# Binder variants against human intraflagellar transport protein 25 homolog

Target sequence: MRKIDLCLSSEGSEVILATSSDEKHPPENIIDGNPETFWTTTGMFPQEFIICFHKHVRIERLVIQSYFVQTLKIEKSTSKEPVDFEQWIEKDLVHTEGQLQNEEIVAHDGSATYLRFIIVSAFDHFASVHSVSAEGTVVSNLSS

Starting minibinder: MTLREITRELIRAIADYRPLFRRYEELMADGNPDMRELARVERMMREVSERITDLIAMLVRVLRNQ

Modelled complex:
């Protein structure tokens, strides 16, 4: 079965919510497949964004590229609507001067329709998310 | 710009942002803030934020070319 990046907007996924947005660095940049674009926070933490796959997926691996993210929580939901999120993954990231953060996570129990990313804290007044990718398979398309 | 130069400028720009944000918080907590000063602080915060995001974009490009 072919594994794809389930998060890409070209695969039908969408960022349906972000708690802050800078006009030049909007949340859509997280999943546009362009490593040079990013979303940046513009307010106080916690900050969050939600990715909707618009289908049922099984995630096997996550890759997150970011800057200044300190504590990251990931919740998921298998509901038709963006509700009933459950805690799935929590990571404390490190910041190294002159580097972006790259977190690779092997996922267990990765059934989802939605992912909710909560940046609980950052190393300074902002954080940026440059990409989120999810390796896995499509289980079924959602009926709308 | 080199990676070291970008990193140094980023640290400096973040340091410039902190006092602006503190001043912004003070003005927002004031029941009758000076609106001219608030507009000035908001403008300065926007300019420094744009500098920060430009530096992050440069950082990404330099790291990809190494």
């Amino acid at each position: 079965m072919r594994k794809i990046d389930l998060c890409l907007s070209s695969e039908g996924s969408e960022v349906i919510l972000a708690t802050s947005s800078d006009e030049k660095h909007p949340p859509e940049n997280i999943i546009d497949g362009n490593p040079e674009t990013f979303w940046t926070t513009t307010g106080m933490f916690p900050q969050e964004f939600i990715i909707c796959f618009h289908k049922h997926v099984r995630i096997e691996r996550l890759v997150i590229q970011s800057y200044f993210v300190q504590t990251l929580k990931i919740e998921k939901s298998t509901s038709k609507e963006p509700v009933d999120f459950e805690q799935w993954i929590e990571k404390d990231l490190v910041h190294t001067e002159g580097q972006l953060q790259n977190e690779e996570i092997v996922a267990h129990d990765g059934s989802a329709t939605y992912l909710r990313f909560i940046i609980v804290s950052a190393f300074d007044h902002f954080a940026s998310v440059h990409s989120v990718s999810a390796e896995g398979t499509v289980v079924s398309n959602l009926s709308s | 710009m080199t990676l070291r130069e970008i990193t140094r400028e980023l640290i400096r720009a973040i340091a410039d942002y902190r006092p602006l944000f503190r001043r912004y918080e003070e003005l927002m907590a004031d029941g009758n803030p000076d609106m001219r000063e608030l507009a000035r602080v908001e403008r300065m915060m926007r300019e420094v934020s744009e500098r920060i995001t430009d530096l992050i974009a440069m950082l990404v490009r330099v790291l990809r070319n190494q």

All structures and binding changes here were predicted computationally, not observed in experiments.

## 1. T7L/I14L/T53A

With T7L/I14L/T53A in place, the binder was predicted to fall far short of the starting design, which remained the incumbent. Originally, binder Thr7 lay against target Glu97, Ile14 against target Phe68, Asp124, His125 and Phe126, and Thr53 against target His25 and Phe38. The variant could not be placed reliably, so its contacts offered no explanation.

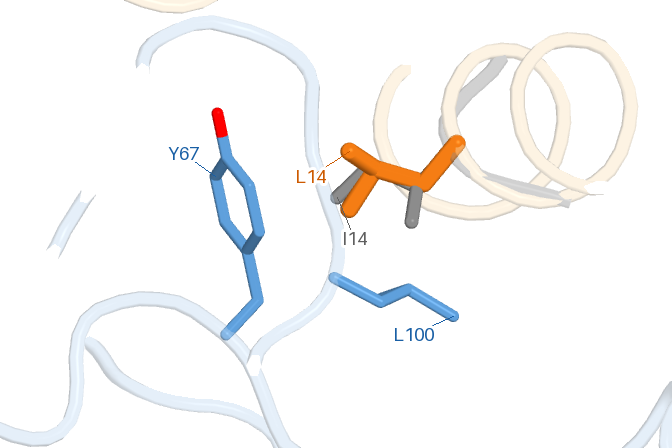
I14L near target Tyr67 and Leu100, with the old binder laid onto the new pose (old side chain gray, new orange, target residues blue). Throughout, dashed lines are the polar contacts of just the one model drawn; some don't hold up in repeat predictions, and the text doesn't count them.

## 2. A57F/L59E

Engineering in A57F/L59E gave the target a much looser predicted partner, with no dependable pose. Binder Ala57 had only grazed target Phe38, while Leu59 had rested on target Tyr67 and Gly98. Burying a charge there may have been costly, or the added phenylalanine may have lacked room.

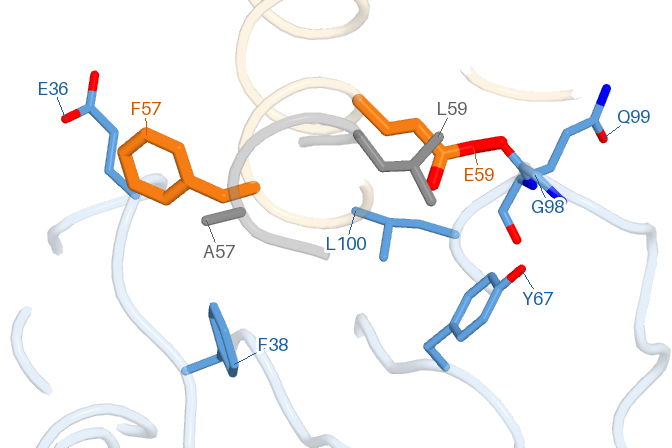
L59E and A57F beside target Phe38, Tyr67 and Gly98.

## 3. T7V/T53A/V60T

The computed affinity of T7V/T53A/V60T came out far behind the incumbent's. Binder Val7 still met target Glu97, but Ala53 lost target His25, and Thr60 kept target Leu100 while losing Glu36. The salt bridge from binder Glu50 to target Lys24 also disappeared. Shortening position 53 and making position 60 polar plausibly outweighed the packing gained elsewhere.

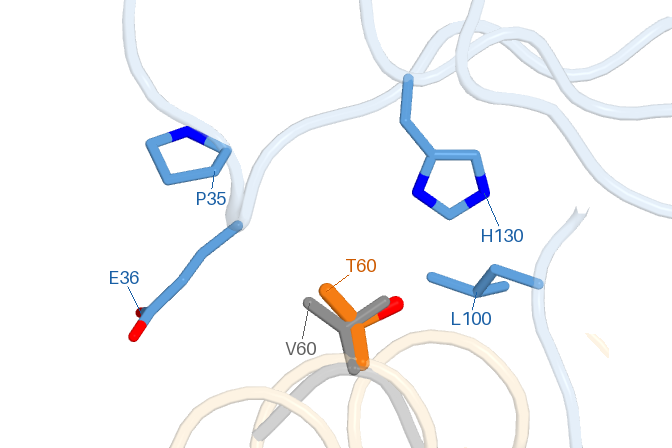
V60T among target Pro35, Glu36, Leu100 and His130.

## 4. T7Q/Y17N/R64N

Carrying T7Q/Y17N/R64N, the modelled binder greatly underperformed the incumbent. Its position was uncertain, but the replacements removed the ring that binder Tyr17 had laid on target His125 and the charge that had paired binder Arg64 with target Glu36. Short, polar asparagines probably covered these surfaces poorly, though glutamine at position 7 could also have contributed.

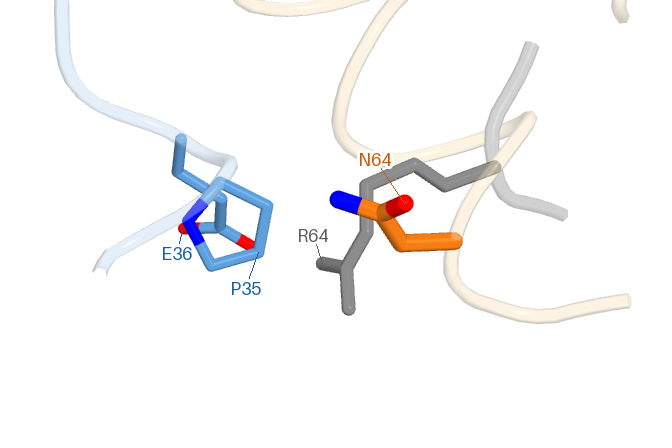
R64N next to target Pro35 and Glu36.

## 5. I56L/R64L

Once I56L/R64L was built in, the target was predicted to find the binder a tighter partner. Binder Leu56 kept target Phe38 and exchanged Phe126 for Tyr67 and His130, suggesting that leucine's branching suited this aromatic patch. Binder Leu64 gave up the salt bridge but lay against target Pro35 and Glu36, so a positive charge there appeared dispensable. Both replacements entered the new incumbent, their separate contributions unknown.

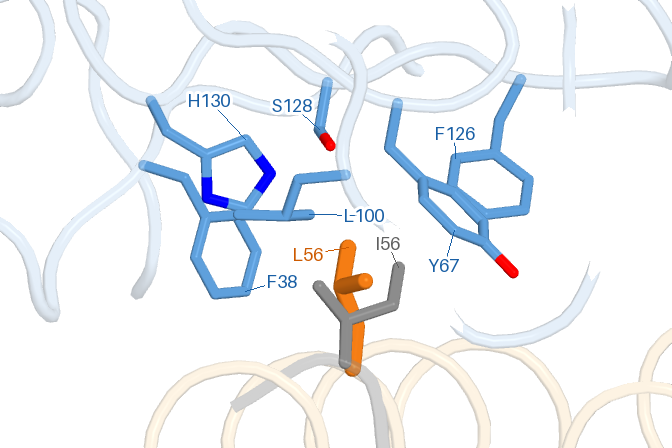
I56L among target Phe38, Tyr67, Phe126 and His130.

## 6. E50W/L56H/L59Y

Set against the new incumbent, E50W/L56H/L59Y came out far behind in predicted affinity. No trustworthy pose emerged. Tryptophan could not reproduce binder Glu50's salt bridge to target Lys24, and the two binder leucines that had touched target Tyr67 became more polar, rigid rings that may have fitted badly.

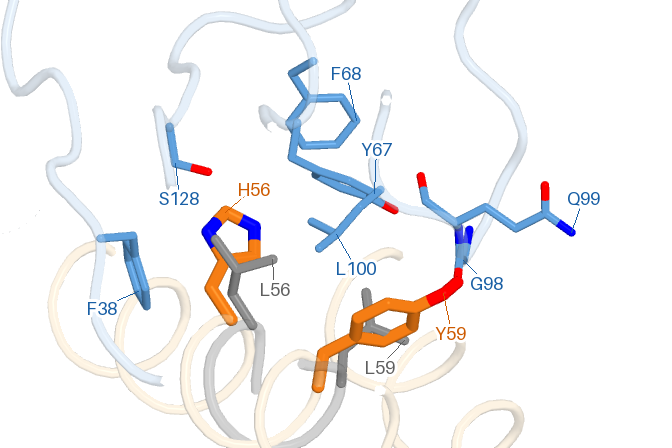
L56H and L59Y near target Phe38, Tyr67 and Gly98.

## 7. T7N/A57Y/V60F

With T7N/A57Y/V60F in place, the binder was expected to underperform the incumbent by a wide margin. Binder Thr7 had contacted target Glu97 and Gly98, while the compact Ala57 and Val60 had sat against target Phe38 and Leu100, respectively. Large aromatics may have pushed the second helix away, although the variant's placement was too uncertain to tell.

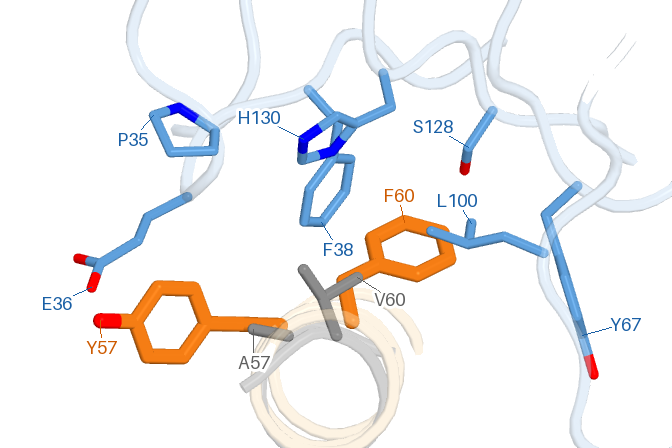
V60F and A57Y near target Glu36, Phe38 and Leu100.

## 8. L10K/T53A

Introducing L10K/T53A made the binder a far looser partner in the prediction. Binder Lys10 kept the leucine's contact with target Tyr67 and added a hydrogen bond to it, and Ala53 still reached target His25 and Phe38. However, binder Ala57 and Leu59 lost target Phe38 and Tyr67, respectively. The hydrogen bond perhaps could not repay partly burying a charge and trimming the threonine.

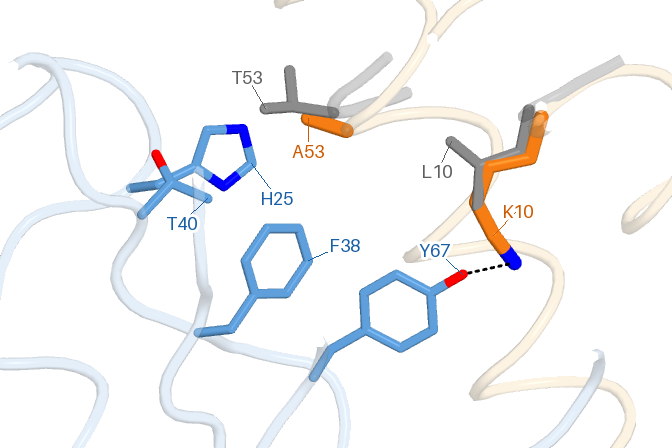
T53A and L10K with target His25, Phe38, Thr40 and Tyr67.

## 9. L10T/Y17T/L56T

The modelled affinity of L10T/Y17T/L56T trailed far behind the incumbent's, and the binding geometry was unresolved. Binder Leu10 and Leu56 had both leaned on target Tyr67, and Tyr17 on target His125. Threonines likely offered these rings too little nonpolar surface.

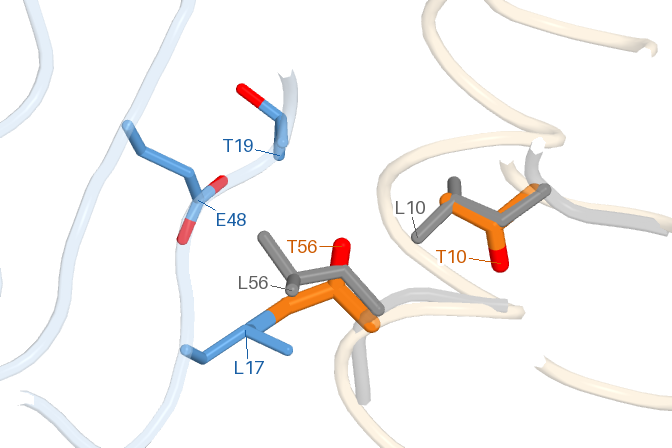
L56T and L10T with target Leu17, Thr19 and Glu48, the old binder superimposed on the new pose.

## 10. I52S/L64Y

Bearing I52S/L64Y, the binder was computed to underperform the incumbent. Binder Ser52 still touched target Phe126, and Tyr64 kept target Pro35 while trading Glu36 for a hydrogen bond to target Gln65. Binder Asp54 gained a salt bridge to target Lys24, but Thr53 lost target Phe38, and Thr7 and Leu59 lost target Gly98. The new polar links apparently did not compensate for thinner packing.

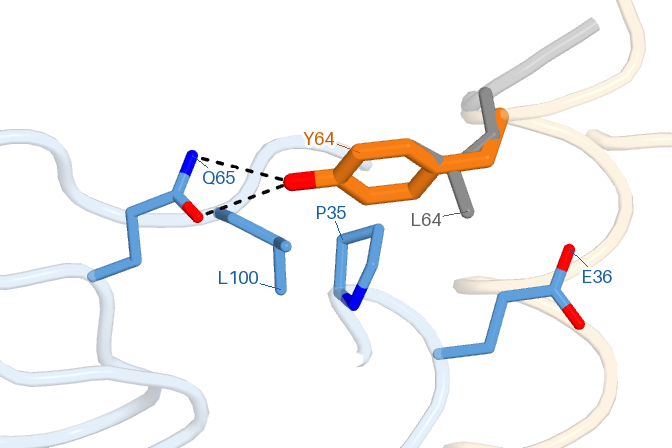
L64Y beside target Pro35, Glu36 and Gln65.

## 11. T7V/I11R/I14L

Engineering in T7V/I11R/I14L gave the target a tighter predicted partner. Where binder Ile11 had simply touched target Glu97, Arg11 formed a salt bridge, with Val7 alongside. Binder Leu14 kept target Phe68 and Asp124 but released His125 and Phe126, while binder Arg18 and Phe21 picked up that histidine. Charge pairing was a plausible, though unisolated, source of the gain. All three replacements joined the incumbent, including two seen earlier in losing combinations.

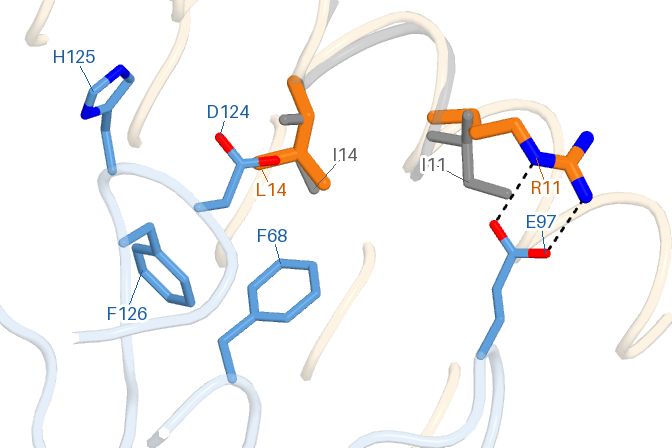
I14L and I11R with target Phe68, Glu97 and Asp124.

## 12. R12I/L63Q

The predicted affinity of R12I/L63Q came out about even with the incumbent's, and neither replacement was kept. Binder position 12 had no lasting target contact either way. Binder Gln63 hydrogen-bonded to the backbone of target Leu100, which the leucine had merely brushed, but binder Arg61 lost its salt bridge to target Glu36, possibly cancelling the benefit.

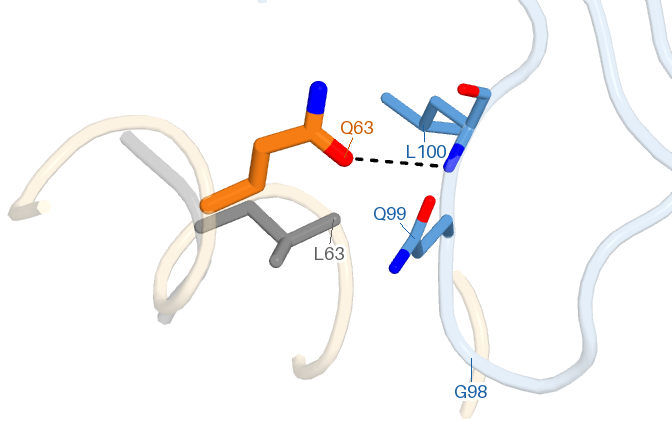
L63Q beside target Gly98, Gln99 and Leu100.

## 13. I52W/T53A

With I52W/T53A in place, the modelled binder underperformed the incumbent. Binder Trp52 reached beyond target Phe126 to Tyr67 and Phe68, although binder Leu10 lost that tyrosine. In the incumbent, Thr53 had hydrogen-bonded to target His25 and touched Phe38, Thr40 and Phe126; alanine retained only packing against His25. Every variant containing T53A had lost, which cast suspicion on it, though it was never tested alone.

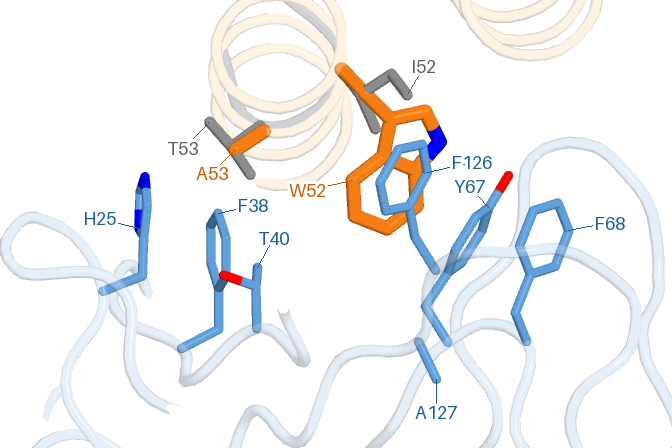
T53A and I52W among target His25, Phe38, Tyr67, Phe68 and Phe126.

## 14. L10M/S49H/I52W

With L10M/S49H/I52W engineered in, the target was expected to find the binder a slightly tighter partner. Binder Trp52 again spanned target Tyr67, Phe68 and Phe126, this time with binder Thr53 intact and Met10 preserving the contact with target Tyr67. Binder Ser49 had made no consistent contact, whereas His49 hydrogen-bonded to target Thr40 and the Thr41 backbone and lay against Phe126. Flexible methionine may have accommodated the tryptophan, while histidine reached polar groups beyond serine's range. All three were carried forward.

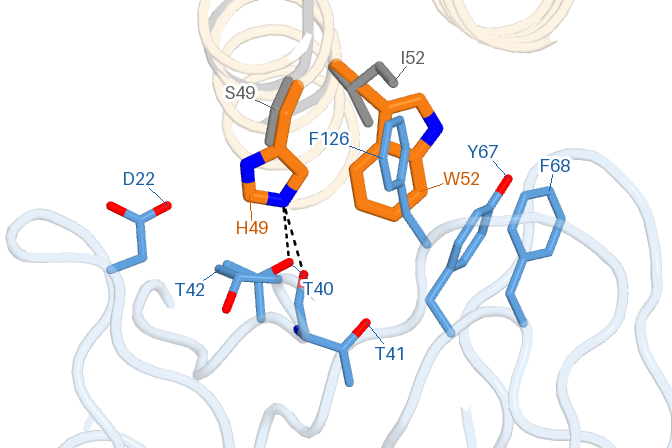
I52W and S49H with target Thr40, Thr41, Tyr67, Phe68 and Phe126.

## The best design and what the target favored

Variant 14 ranked highest, with predicted binding far better than the start's. Altogether it carried T7V/L10M/I11R/I14L/S49H/I52W/I56L/R64L.

Final sequence: MTLREIVREMRRALADYRPLFRRYEELMADGNPDMRELARVERMMREVHERWTDLLAMLVRVLLNQ

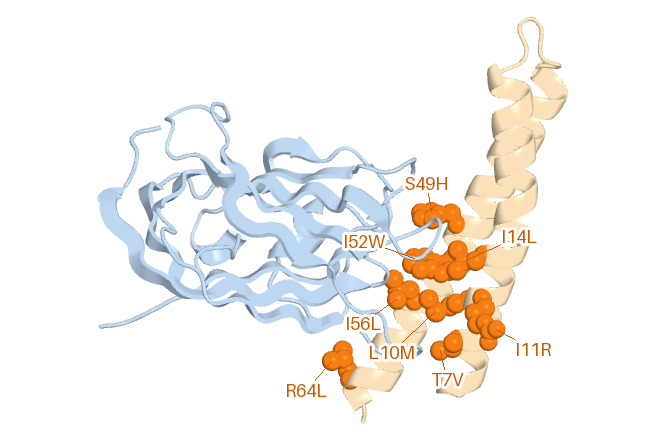
The final complex, with the target pale blue, the binder pale orange and side chains differing from the start as orange spheres.

The predictions favored nonpolar cover for target Phe38, Tyr67, Phe68 and Phe126, supplied by binder Met10, Leu14, Trp52, Leu56 and Leu59. Aromatics at binder positions 17 and 21 covered target His125, while compact Ala57 and Val60 and aliphatic Leu64 completed the second helix's packing.

Around this core, they favored matched polar partners: binder Arg11, Arg18 and Glu50 opposite target Glu97, Asp124 and Lys24, respectively, and hydrogen bonds from binder His49 and Thr53 to target Thr40 and His25. They disfavored combinations that put charges at binder positions 10 or 59, polar residues at 56, small polar residues at 17 or 52, bulky rings at 57 or 60, or alanine at 53.